Recognition of a Streptomyces MarR-type protein by a helical minibinder

The target is an HTH marR-type domain-containing protein from Streptomyces: MTRSETPPLELSEPRFAGFFALIYAHAALTARIDALLTARHHITFSAFEVFCRLRESEPQAMRSLARLLVSVSPTRASRIVQEHIDAGHLARAADQTDGRISLISLTDAGRRYADAVSRTFEQAIDQHFAGVLDEEDMNALLRIWEKLHQASNPGPPPPSERNHA

The starting design is a 65-residue minibinder: SSSGSSGDARERFAKAFENLLDDLEDAQEEYSEAAREKGETTDEDWERFEEKMPEAFENFEEAVQ

In silico complex, binder last:
């Protein structure tokens, strides 16, 4: 029995086809977004999540920020933060009550930068996701997500799953 | 490891899936690097990215069999 003559993992079977279609769609969509953000703003899609998290709540302790990030490891998160401190977008300060804690915040330039990147991100979503799907498709995706989310344990996802988005 | 063992099959799947994700990340990085160098996204660079996708999934298929 040879590997070339063995049927595939039955990727055409609906349960596998559906799962790997999701993986493919995610890879293709994130590639579209990442390339556009890189071309126009010199930022990866993963790095843009840092700005989104800080926009929601700042200042944040570096380790708290790294734990919130879905798309990057803690080591990579630290590198992204330092790069944007050097660019004048982020600021770092020691917590006055515990000097071991590094607090991260947006500068005024960082807020303007995040807003500009957000506009490009929304354009990419409109062009490559929302613009190619109709209302029925969107409702189906939200229903599917709700089913998958409800099936998950309410606790935090396993670390490997948190690091893949 | 014996053929058909559920433990061995899970290890093959996990390694193959990790390799698939790495291949997709590498393809994405190439596309983004081209876009950075040009200052724009192009259909030609996108087509190069899309050509790598079936290849990555074929490699995954072979690895899990």

The site runs from a loop carrying target L9 and L11, past the aromatic F19, F20 and Y24, to a helical stretch where A27, A28, A31 and A35 lie near D34. The binder covers it with two helices joined by a loop. All structures and binding changes here are computed, and none is confirmed by measurement. Each step edits the template, the best design so far, and is compared with it.

The first step checks A9Q in silico, and it looks like a wash for predicted binding. Neither alanine nor glutamine at this first-helix position keeps a steady contact with the target. Elsewhere, binder S32 loses a hydrogen bond to the backbone of target A35. The edit is not kept.

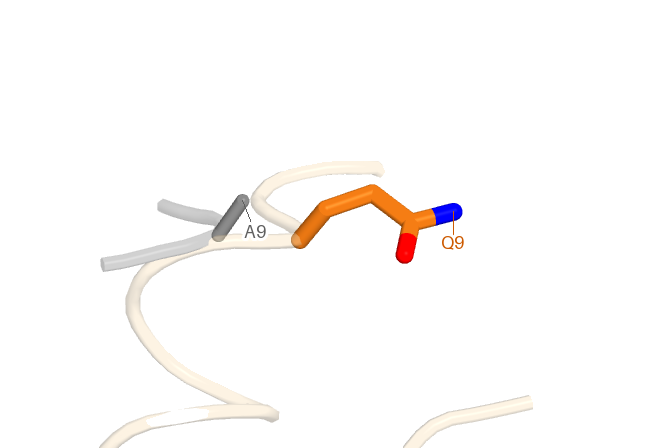
A9Q, with the old side chain gray and the new one orange; target residues, blue in close-ups, are too distant to be drawn here. Only one of the repeated predictions is pictured each time, with dashes for its possible hydrogen bonds; the text goes by what most predictions agree on, which may be fewer bonds.

The A35L variant is assessed next, and its predicted binding is far weaker than the template's. Binder A35, late in the first helix, rests against target A35. Facing alanines let helices approach closely, so leucine may not fit, although the variant yields no reliable pose to confirm this. Alanine stays.

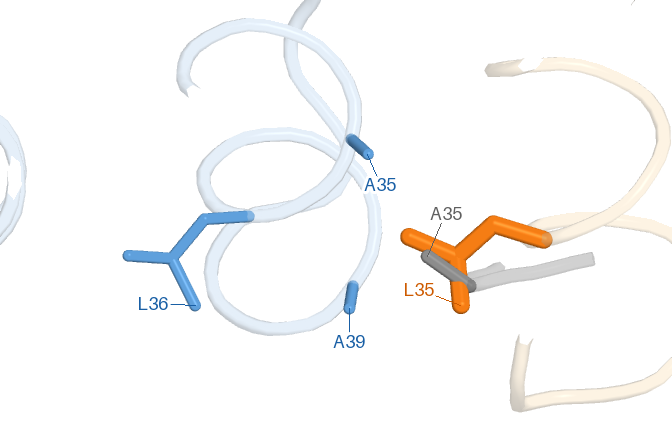
Binder A35L with target A35, L36 and A39.

The computed binding call for P54N is a gain. Proline in the second helix has no lasting target contact, whereas asparagine hydrogen-bonds to target Y24. Binder M53 also takes over from F49 in touching target A28. The new bond is a plausible cause, as is the removal of a proline, which tends to disrupt helices. This variant becomes the template.

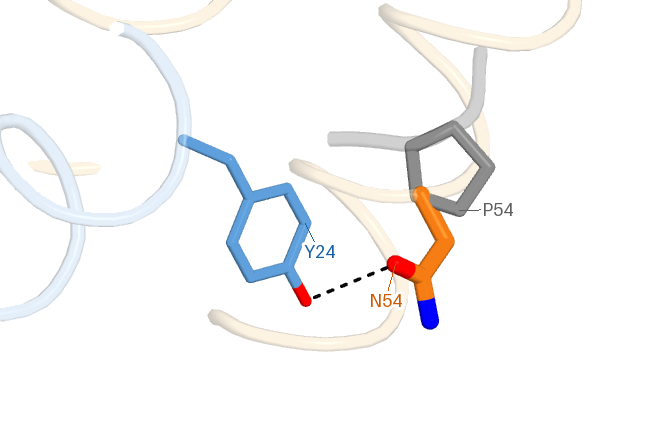
P54N with target Y24.

Under Q28H + Y31W, modelled binding is far worse. In the first helix, Q28 touches target A31, and histidine adds target T30 and D34. Tryptophan keeps the tyrosine's contacts with target A31 and A35 and hydrogen-bonds to the A31 backbone. Binder M53 gains target A27, while R36 loses target T38. These contacts do not explain so large a loss, and both edits are dropped.

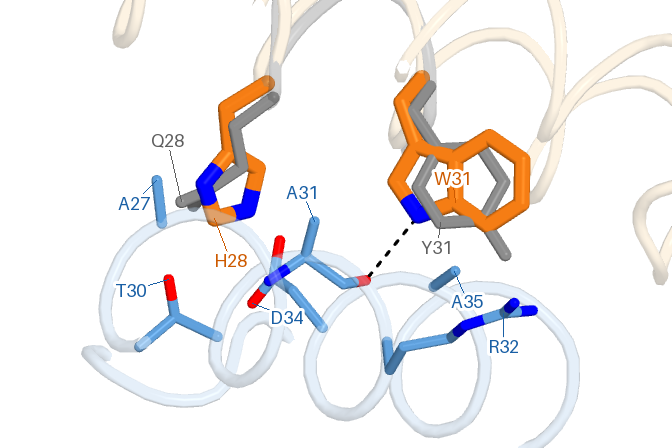
Q28H + Y31W with target residues including T30, A31, D34 and A35.

The F13K + E50F variant is predicted to be a weaker binder than the template. F13, in the first helix, lies against target L9, while lysine finds no stable partner. In the second helix, phenylalanine settles against target Y24, which E50 only grazes. Binder F60 also loses target L11. Lost nonpolar packing at the target loop may outweigh the new contact, but neither edit is tested alone, and neither is kept.

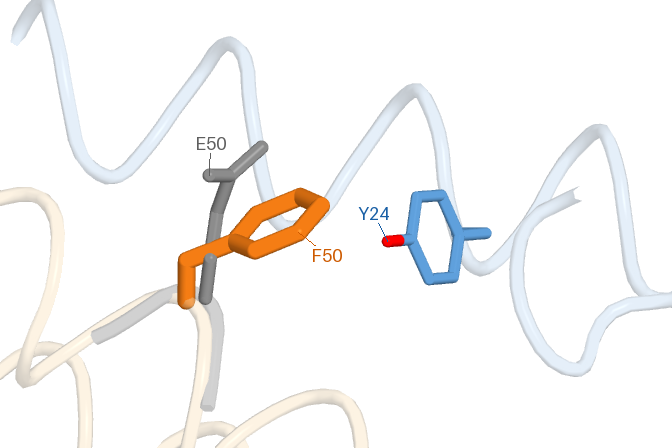
E50F with target Y24.

Checked in silico, M53F looks like a downgrade in predicted binding. Methionine in the second helix touches target Y24 and A28; phenylalanine touches Y24 and A27. Binder L24 loses its own contact with A27, and N54 its hydrogen bond to Y24. The rigid ring seems to unsettle neighbours that a flexible chain accommodates. M53 remains.

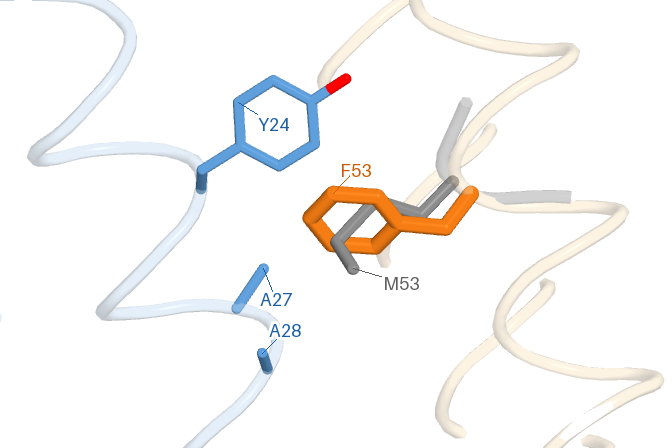
M53F with target Y24, A27 and A28.

For the M53Y + F60G variant, computed binding is far weaker than the template's. Tyrosine likewise trades target A28 for A27, and it both touches target Y24 and hydrogen-bonds to its backbone. Further along the second helix, glycine gives up the packing of F60 against target L11 and F20. A ring at 53 and a gap at 60 could both contribute. The template stands.

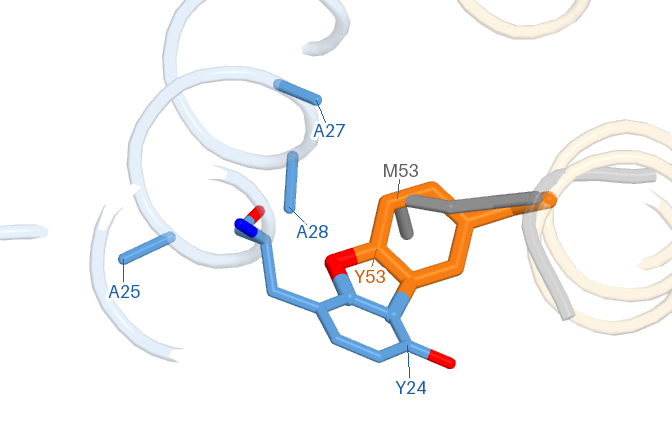
M53Y with target Y24, A25, A27 and A28.

The predicted binding call for F49T + F60M is essentially no change. Threonine in the second helix loses the contact of F49 with target A31, while methionine still reaches target L11 and F20. Binder M53 gains target A27, V64 gains target L11, and F17 loses target F19. A long nonpolar chain may suffice at 60, though opposing effects could be cancelling. The pair is not carried forward.

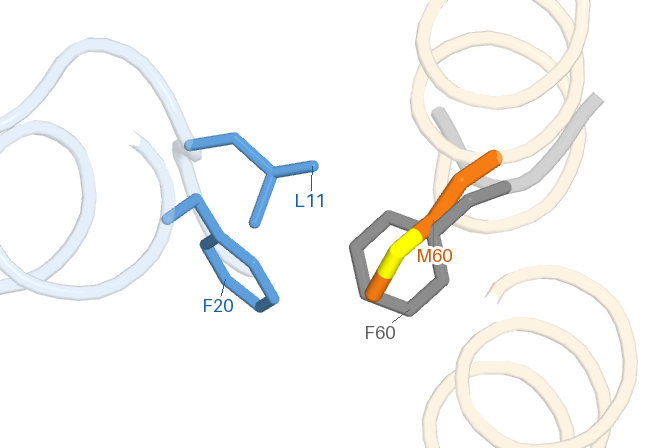
F60M with target L11 and F20.

Under A9Q + A16G, predicted binding is better. Binder A9 only brushes target T6, whereas glutamine lies against target P8 and L9 and hydrogen-bonds to the L9 backbone. Position 16, also in the first helix, has no steady contact before or after, and binder V64 gains target L11. An amide suits the exposed backbone of a loop, yet A9Q alone made little difference to the starting design. Perhaps G16 or the earlier P54N lets it engage. Both edits enter the template.

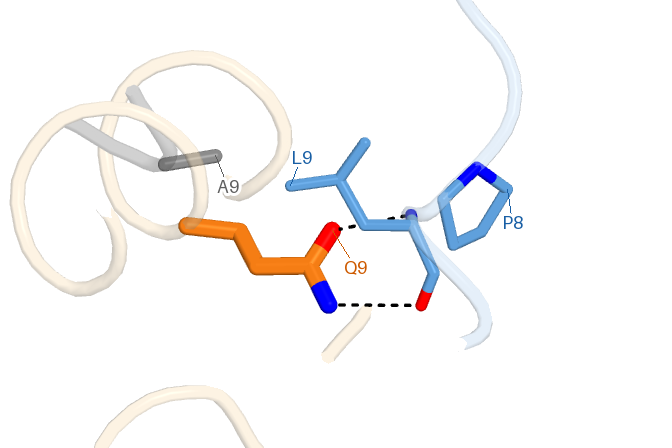
A9Q with target P8 and L9, the old binder laid onto the new pose.

The R10Y + Y31K variant is expected to be a far weaker binder than the template. Binder R10 hydrogen-bonds to the backbone of target P7 and touches L9, while Y31 covers target A31 and A35. The edits thus alter contacts toward both ends of the first helix, but the variant cannot be placed with confidence, so its own contacts are unknown. Both are discarded.

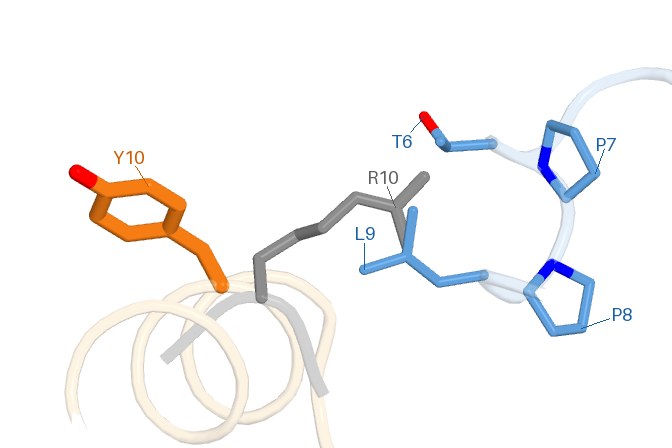
R10Y with target T6, P7, P8 and L9, the variant laid onto the earlier design's pose.

An in silico check of S32Y points to a downgrade in predicted binding. Serine in the first helix hydrogen-bonds to target D34. Tyrosine instead spreads over target D34, A35, T38 and T44, with a backbone hydrogen bond to T38. Binder Q28 moves from target A31 to A27 and T30, and Q9 loses target P8 and its bond to L9. The larger residue may shift the helix at the expense of distant contacts. Serine is retained.

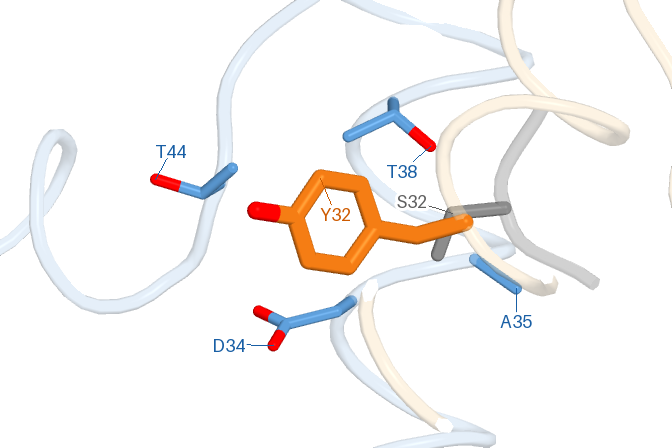
S32Y with target D34, A35, T38 and T44.

When the Y31Q variant is assessed, its modelled binding is weaker than the template's. Tyrosine lies over target A31 and A35, but glutamine holds no steady contact. Binder Q28 again moves toward target A27, and Q9 leaves target P8 and switches its bond from the L9 backbone to that of P7. A flat ring probably covers the alanine methyl groups better than a polar chain can. Y31 stays.

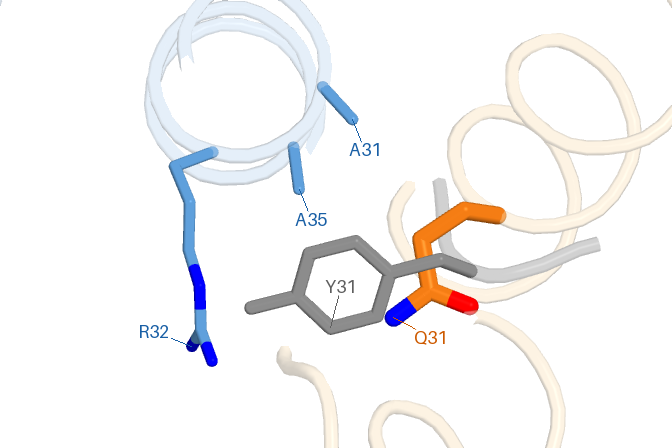
Y31Q with target A31, R32 and A35.

The computed binding call for A35I + E50W is a large loss. Isoleucine still meets target A35, and tryptophan rests on target Y24, which glutamate hardly reaches. However, binder T41 loses target L36, and V64 loses target L11. Together with A35L, this suggests that bulk at 35 pushes the chains apart, though E50W may share the blame. Neither edit is adopted.

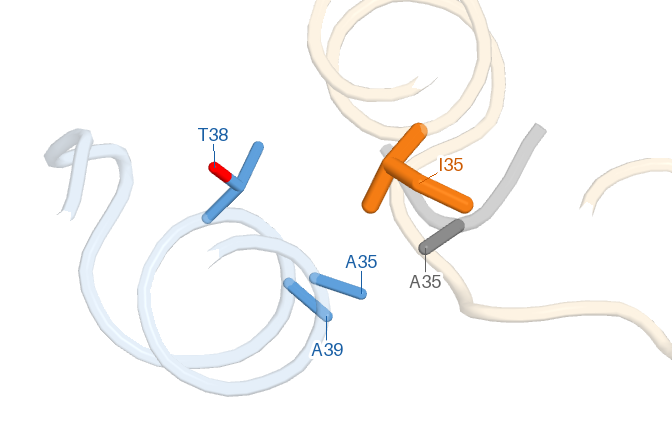
Binder A35I with target A35, T38 and A39.

Under Q9W + G39I, predicted binding is far worse. Tryptophan touches target T6, giving up the glutamine's packing and hydrogen bond at P8 and L9. In the binder's loop, isoleucine only skims target A39, as glycine does, but nearby T41 loses target A35 and L36. Binder V64 also loses target L11, while F49 gains target A28. The loop may need glycine's flexibility, although the two effects cannot be separated. The template is unchanged.

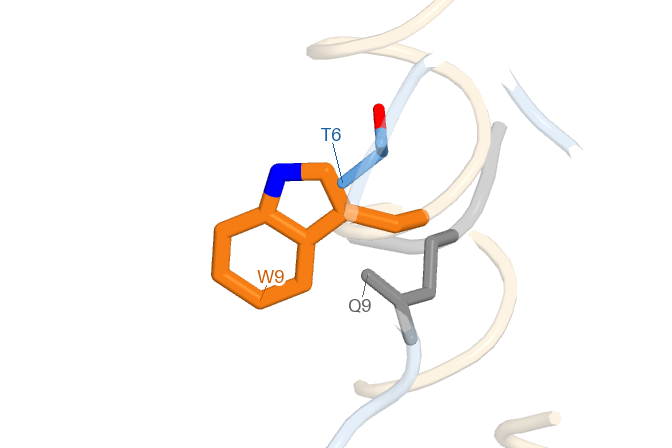
Q9W with target T6, the old binder laid onto the new pose.

The F57L variant is modelled as a weaker binder than the template. From the second helix, F57 spans target F20, I23 and Y24, whereas leucine touches only L11. Binder Q9 also lets go of target P8 and L9, though V64 picks up L9. Nonpolar character alone seems insufficient here without the ring's reach and shape. F57 is kept.

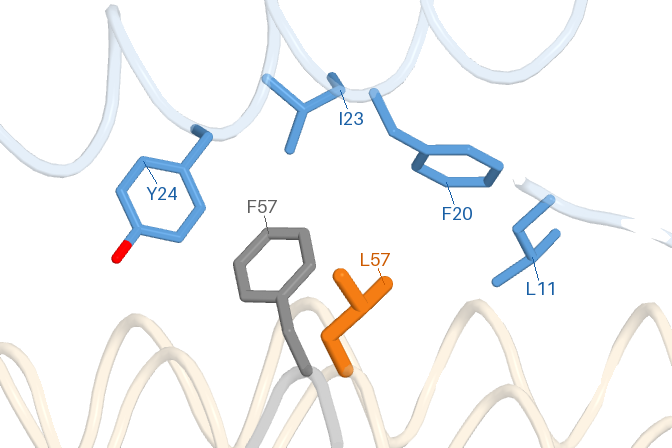
F57L with target L11, F20, I23 and Y24.

Checked in silico, F60H looks like a large downgrade in predicted binding. F60 sits against target L11 and F20, and the histidine variant has no dependable pose. Since methionine keeps those contacts, the likely trouble is a smaller, polar ring on a nonpolar patch. The edit is dropped.

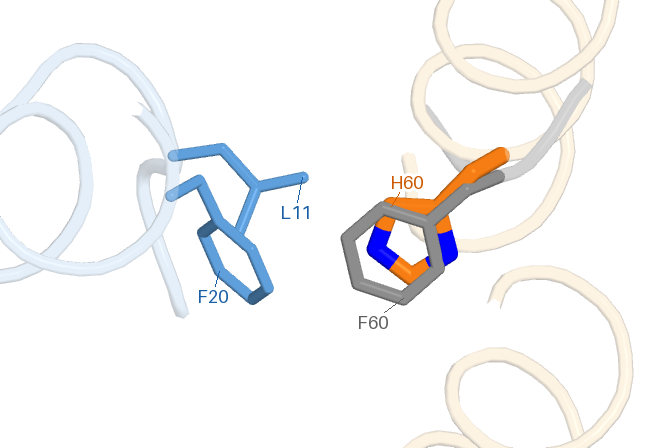
F60H with target L11 and F20, the variant laid onto the earlier design's pose.

The best design overall carries A9Q + A16G + P54N. Its interface is modelled with confidence, and it is predicted to bind far better than the start.

Its sequence is: SSSGSSGDQRERFAKGFENLLDDLEDAQEEYSEAAREKGETTDEDWERFEEKMNEAFENFEEAVQ

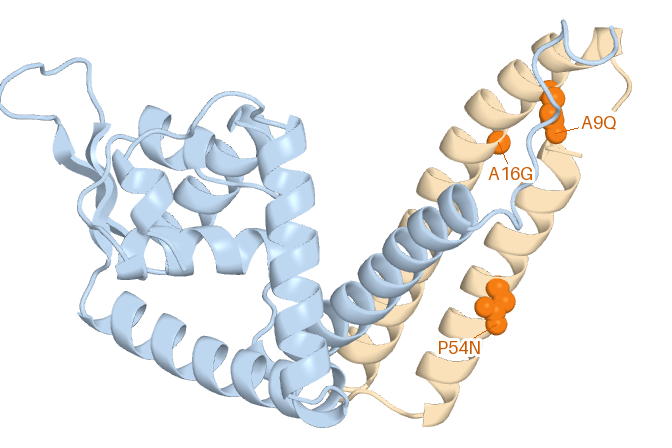
The final complex, with the target pale blue, the binder pale orange and the side chains that differ from the start as orange spheres.

Against this target, the predictions favor a nonpolar core in which binder F13, F17, L20, F57 and F60 surround target F20. Position 57 prefers phenylalanine to leucine, and 60 appears to need a large nonpolar side chain. Beside target Y24, they favor flexible M53 and hydrogen-bonding N54. Binder Q9, in the company of G16, joins R10 in bonding to the target loop's backbone. At the alanine-rich end, the preferred binder residues are a flat Y31, a small polar S32 for target D34, and a compact A35.

The predictions argue against bulk at binder 32 and 35, rings at 53, glutamine at 31 and histidine at 60. On the less certain evidence of paired edits, they also discourage aromatics at 50 and replacing F13 or G39. Added local contact is a poor guide by itself, because several variants that touch more of the target at the edited position lose contacts elsewhere and are predicted to bind more weakly.